Swaps in a minibinder against an Actinomycetaceae dehydrogenase

Target, a dehydrogenase from Actinomycetaceae or one domain of it: MAELLDEWPIEDEGDTAFGLKELRASLAEKEEVAQIRRDHNLLYGVTAGAKVPPYESVHRNRDGLIFDEETLQVRSEYRKLGLQAPKLNQEPDDHIGLEFNFIAQSCLRSLDALDQDSTTDASRYYGIGAVFMEQHIMEWAPAMLEEAAEAAETRFYRGIMYMSLGALAAYAVGQ

Starting design, an 80-residue minibinder: MTFEERFDELAEEILEALDGPSKDVIEDLVEIFREVIDAVDESEEDDGESDELKELLAFDFGAIAGLALAAAGKPPLKRR

The site was a largely helical, hydrophobic surface. The binder's third helix lay against target F100, C107, L108, Y157, I160, M163 and Y171, its second helix ran past target L20, L23, L27 and F156, and its first touched target L108. All structures and outcomes here were computed, and real binding may differ. Each trial changed binder residues in the working design, the best up to that point, and was compared with it.

Trial 1. L57→M + L67→H changed two third-helix leucines. L57 had rested on target F156, and L67 among target F100, S164, A167 and L168. The variant was predicted to bind less tightly than the working design. It had no reliable placement on the target. A polar histidine probably suited that mostly nonpolar pocket poorly, though M57 may have contributed.

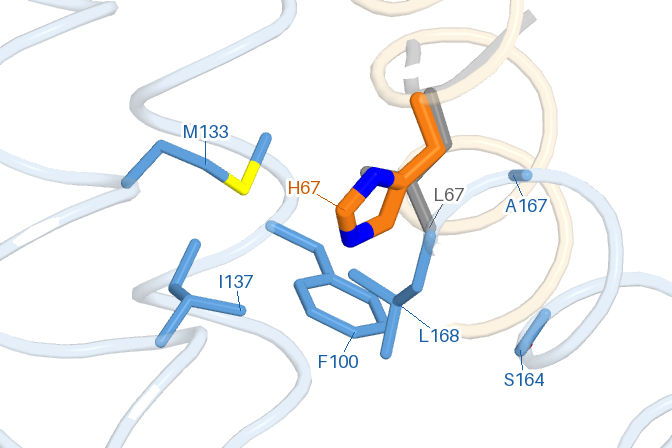
L67→H, with the old side chain in gray, the new in orange, and target residues including F100, S164, A167 and L168 in blue. In every panel, a dashed line is a polar contact in that particular model; only those that persist from model to model count as bonds in the text.

Trial 2. V25→I + L69→A altered a second-helix contact with target W8 and L20 and a third-helix contact with target C107 and L108. The predicted change in binding was a decrease. The pose was too uncertain to read. Alanine may have left a gap where leucine had covered the target, or the larger I25 may have fitted badly.

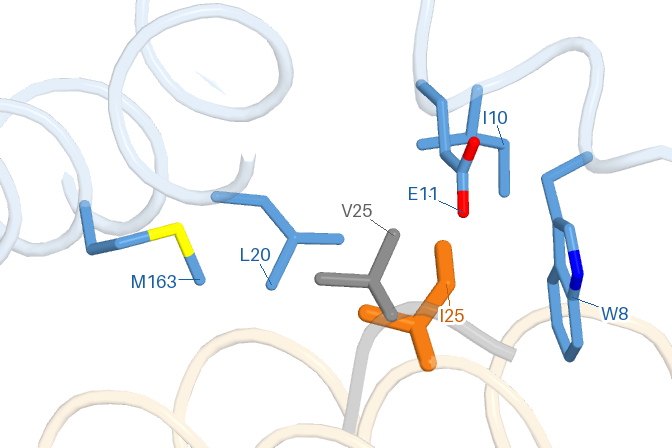
V25→I with target W8, I10, L20 and M163.

Trial 3. In E44→Q + D60→V, loop residue E44 had made no lasting contact, while third-helix D60 had hydrogen-bonded to target Y157 and lain against it and I160. Predicted binding trailed that of the working design. No dependable pose emerged. Valine cannot accept a side-chain hydrogen bond from tyrosine, which made V60 the likelier cause.

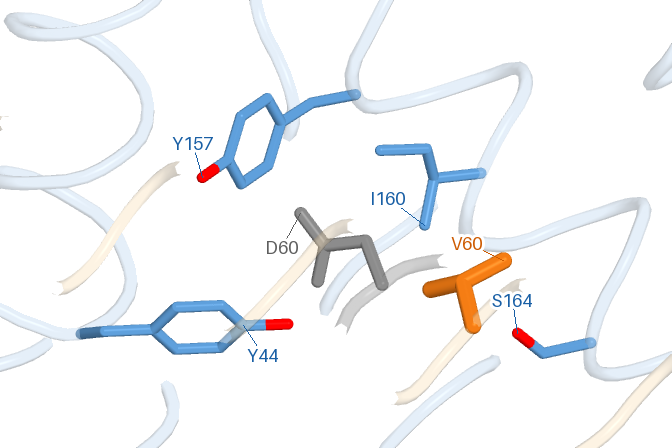
D60→V with target Y44, Y157, I160 and S164.

Trial 4. P21→I + L77→S replaced a second-helix proline that grazed target D6 and a tail leucine that grazed target L114. The variant was expected to bind about as tightly as the working design, and was not kept. I21 and binder V25 met target I10, binder S22 hydrogen-bonded to the backbone of target W8, and S77 had no regular partner. These peripheral contacts apparently added little.

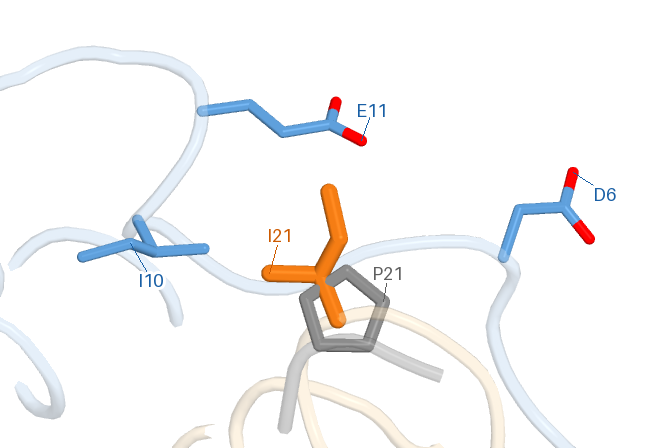
P21→I with target D6, I10 and E11.

Trial 5. A17→V + L69→F enlarged a first-helix residue that brushed target L111 and the leucine on target C107 and L108. The computed change in binding was negligible, and the working design stayed. Both new side chains reached target L111, with F69 keeping the old partners, while binder E49 lost a backbone hydrogen bond to target R37. The patch seemed to accommodate extra hydrophobic bulk without rewarding it.

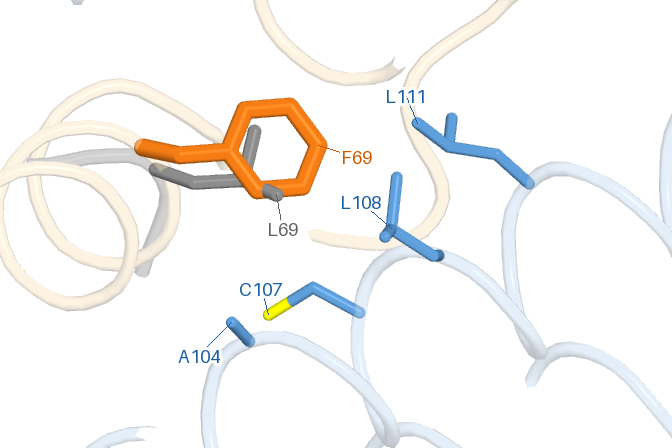
L69→F with target A104, C107, L108 and L111.

Trial 6. L77→R alone changed the tail residue that had only skimmed target L114. Predicted binding surpassed that of the working design, and the swap was carried forward. R77 lay against target E3 and formed a salt bridge with it. Elsewhere, binder V25 gained target I10 and binder E49 lost its bond to target R37. A long, positive side chain probably suited the target's acidic N-terminal stretch in a way that leucine and serine could not.

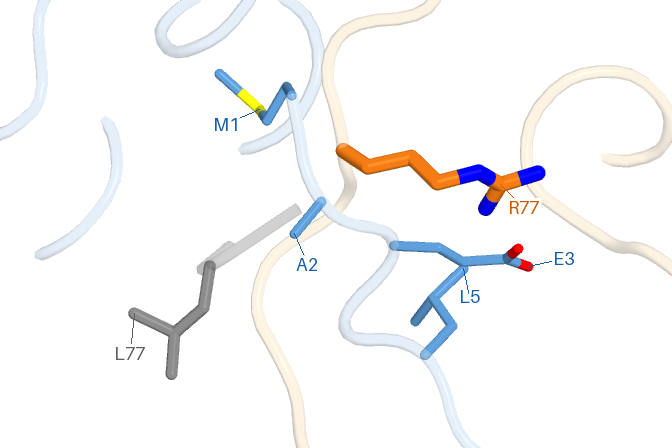
L77→R with target M1, A2, E3 and L5, the old binder overlaid on the new pose.

Trial 7. L69→F + A70→D changed third-helix neighbors that had sat on target C107 and L108 and on target Y171, respectively. The variant was predicted to bind less tightly than the working design. Its position on the target was unresolved. Since F69 had been tolerated in trial 5, suspicion fell on D70, which would press a charge against an aromatic ring.

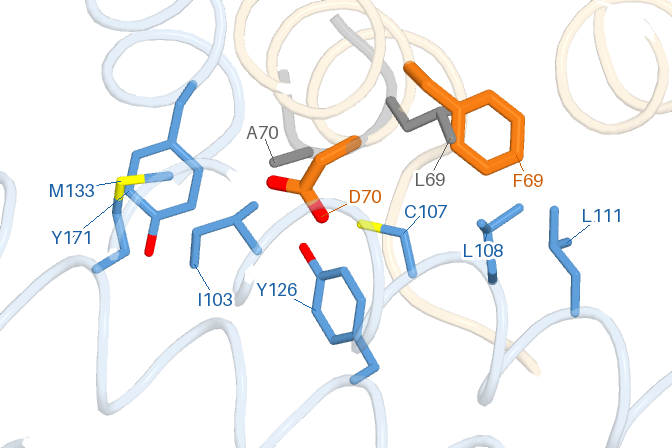
A70→D + L69→F with target C107, L108, Y126 and Y171.

Trial 8. G20→I + L29→S + E52→D touched one steady contact, second-helix L29 on target M163. Loop residue G20 and third-helix E52 had none. The predicted change in binding was a large decrease. No trustworthy pose was found. Serine would remove hydrophobic cover from the methionine, and replacing a flexible glycine could have strained the loop, but the effects could not be separated.

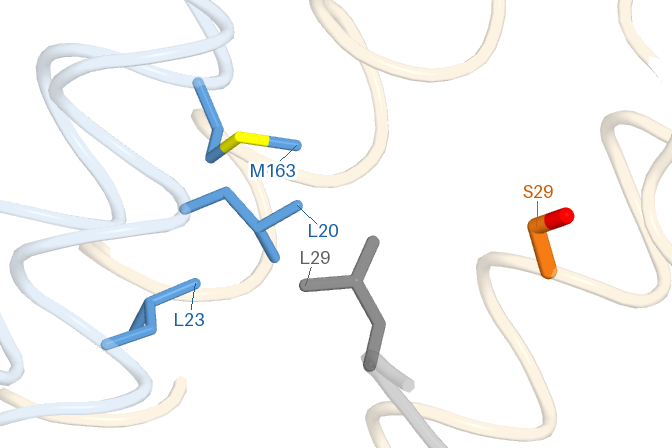
L29→S with target L20, L23 and M163, the variant overlaid on the earlier design's pose.

Trial 9. E13→D + P21→T shortened a first-helix residue resting on target L108 and replaced the proline, by then glancing off target E7 and I10. Predicted binding resembled that of the working design, so neither swap was kept. D13 hardly reached target L108, whereas T21 settled on target I10, binder S22 on target W8 and binder P76 on target Y126. Small losses and gains may have cancelled.

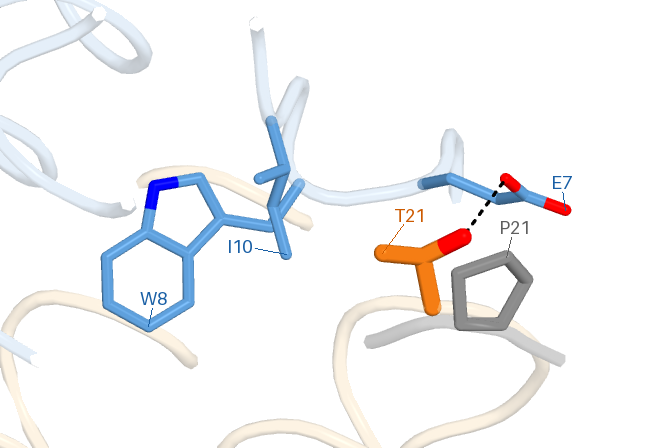
P21→T with target E7, W8 and I10.

Trial 10. E13→R + A39→M reversed the charge of the residue on target L108 and lengthened a second-helix alanine that just reached target V33. The variant was expected to bind more tightly, and became the working design. R13 kept target L108 and added a salt bridge to target D112. M39 and binder S43 met target V33. Arginine plausibly matched this acidic edge better than glutamate or aspartate, though M39 may have shared the credit.

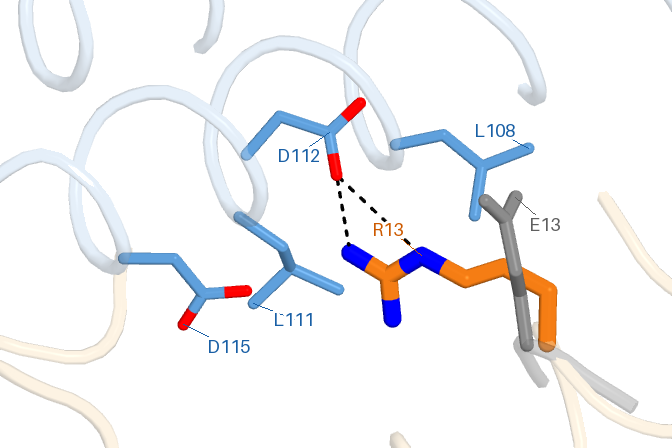
E13→R with target L108, L111, D112 and D115.

Trial 11. L18→K + A71→E put charges at a loop position with no regular partner and at a third-helix alanine nestled against target A170 and Y171. The computed change in binding was a large decrease. The binder shifted, neither new residue held a contact, and binder L67 lost target S164. A few contacts formed elsewhere, but glutamate was probably too large and polar for the alanine's place.

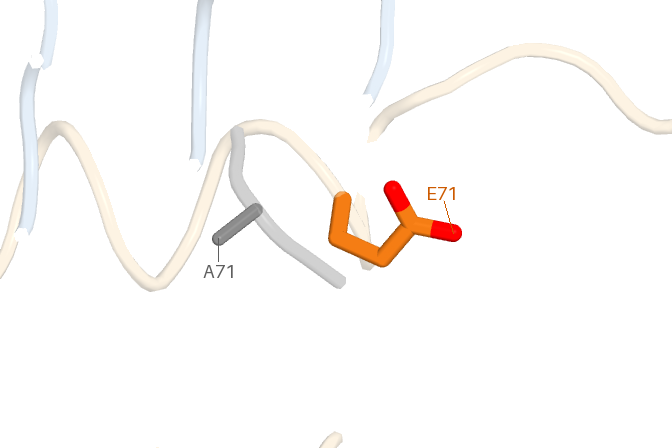
A71→E, the old binder overlaid on the new pose, with no target residue near enough to draw.

Trial 12. F59→Q + A68→V + P76→K changed third-helix residues lying on target G97 and L98 (F59) and target W8 (A68), plus a tail proline that grazed target L114. Predicted binding surpassed that of the working design, and all three were kept. Q59 had no steady partner and V68 only brushed target A167. K76 lay along target E3 and L5, with a backbone-to-backbone hydrogen bond to E3, and binder A17 and L69 engaged target L4. Holding the target's N-terminus may have outweighed the lost packing, though no swap was isolated.

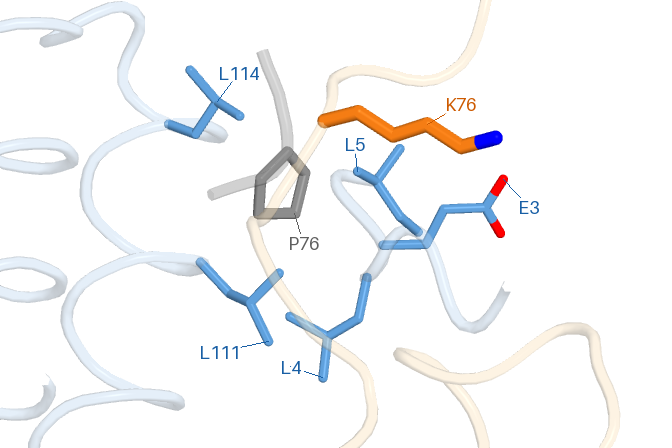
P76→K with target E3, L4, L5 and L114.

Trial 13. D60→E + A63→G changed the hydrogen-bond partner of target Y157 and a third-helix alanine on target F100. The variant was predicted to bind more tightly, and both swaps were carried forward. E60 kept the hydrogen bond and also rested on target Y157 and I160, while G63 scarcely met target F100. Binder R13 and A17 gained packing on target L111. Unlike valine, glutamate preserved the carboxylate, and its extra reach may have helped, perhaps with glycine letting the helix settle differently.

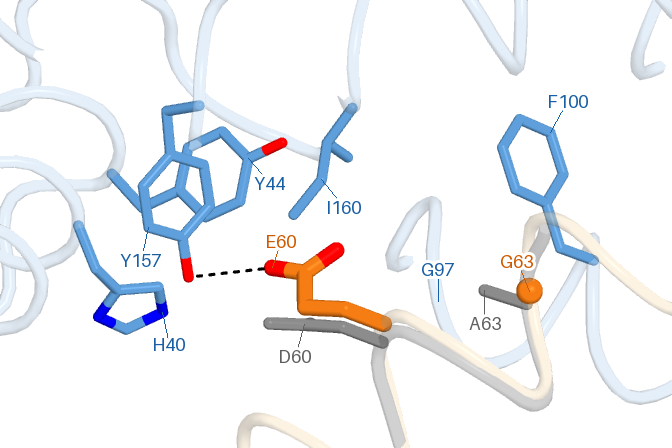
D60→E + A63→G with target H40, F100, Y157 and I160.

Trial 14. A17→I enlarged the alanine that by then lay on target L111 and shared a backbone hydrogen bond with target L4. The predicted change in binding was essentially none, and A17 stayed. I17 touched both target leucines, but the hydrogen bond went and binder R13 lost target L111. As with valine in trial 5, more bulk here brought no apparent gain.

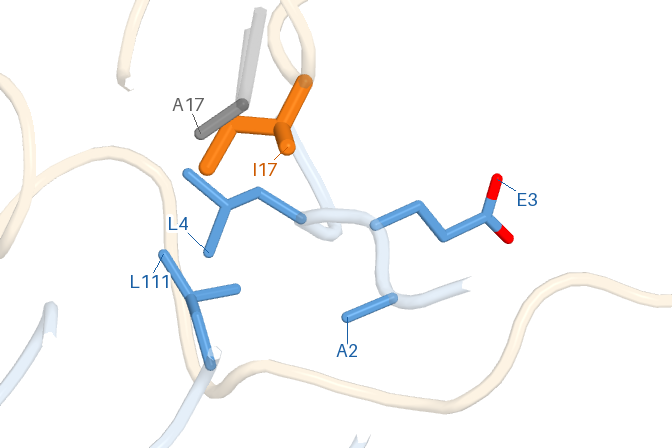
A17→I with target A2, E3, L4 and L111.

Trial 15. F3→P + G73→Q replaced a first-helix residue that no longer had a steady contact and a glycine at the end of the third helix, just within reach of target L4 and Y126. Predicted binding surpassed that of the working design, and both were kept. P3 stayed clear of the target. Q73 lay against target C107, L111 and Y126 and hydrogen-bonded to target S110 and the C107 backbone. Binder K74 gained hydrogen bonds to target Y126 and Y171. Q73 was the likelier contributor, filling space while satisfying polar groups.

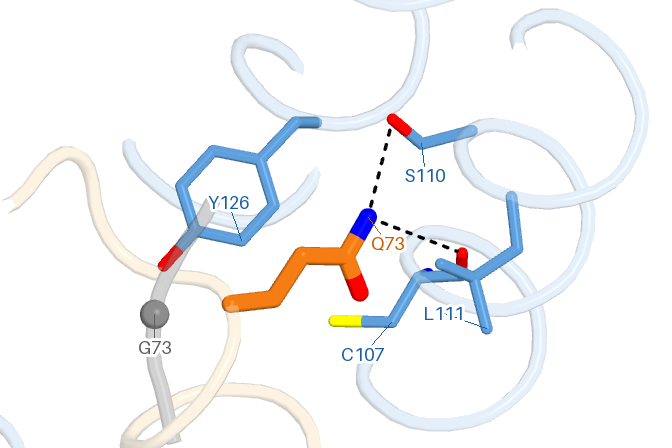
G73→Q with target C107, S110, L111 and Y126.

The best design overall came from trial 15 and carried L77→R + E13→R + A39→M + F59→Q + A68→V + P76→K + D60→E + A63→G + F3→P + G73→Q. It was predicted to bind far better than the start, with a confidently modelled interface.

Final design: MTPEERFDELAERILEALDGPSKDVIEDLVEIFREVIDMVDESEEDDGESDELKELLAQEFGGIAGLVLAAAQKPKRKRR

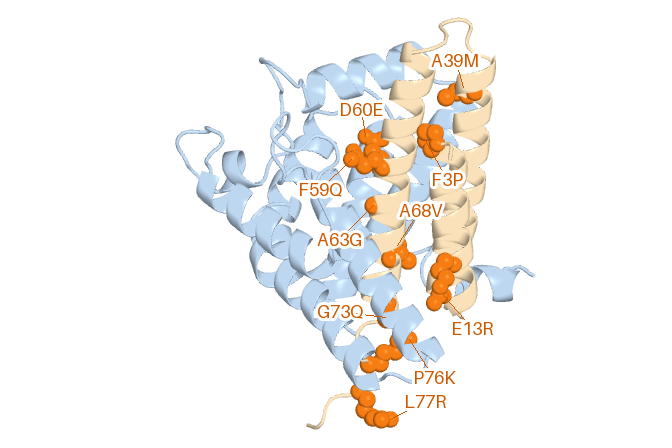
The final complex, with the target in pale blue, the binder in pale orange and side chains that differ from the start as orange spheres.

The predictions favored a hydrophobic center with well-matched polar edges. Binder L29, I32, V36, L57, F61 and I64 covered target L23, L27, F156, I160 and M163. Binder L67 filled the pocket by target F100, A167 and L168, position 69 suited leucine or phenylalanine against target C107 and L108, and alanines at 70 and 71 fitted against target Y171.

Around that center, the favored designs had a carboxylate at 60 for target Y157, arginine at 13 for target D112 and D115, and glutamine at 73 for target S110 and the C107 backbone. Binder D28 paired with target R24, and binder K74 met target Y126 and Y171. Basic residues at 76 and 77 accompanied predicted gains, although their contacts with the target's N-terminus were not evident in the final interface.

The predictions argued against polar swaps at 29 and 67, charges at 70 and 71, shrinking 69 and removing the carboxylate at 60, though each was tested only alongside other swaps. Extra bulk at 17 and replacements at 21 offered no predicted benefit.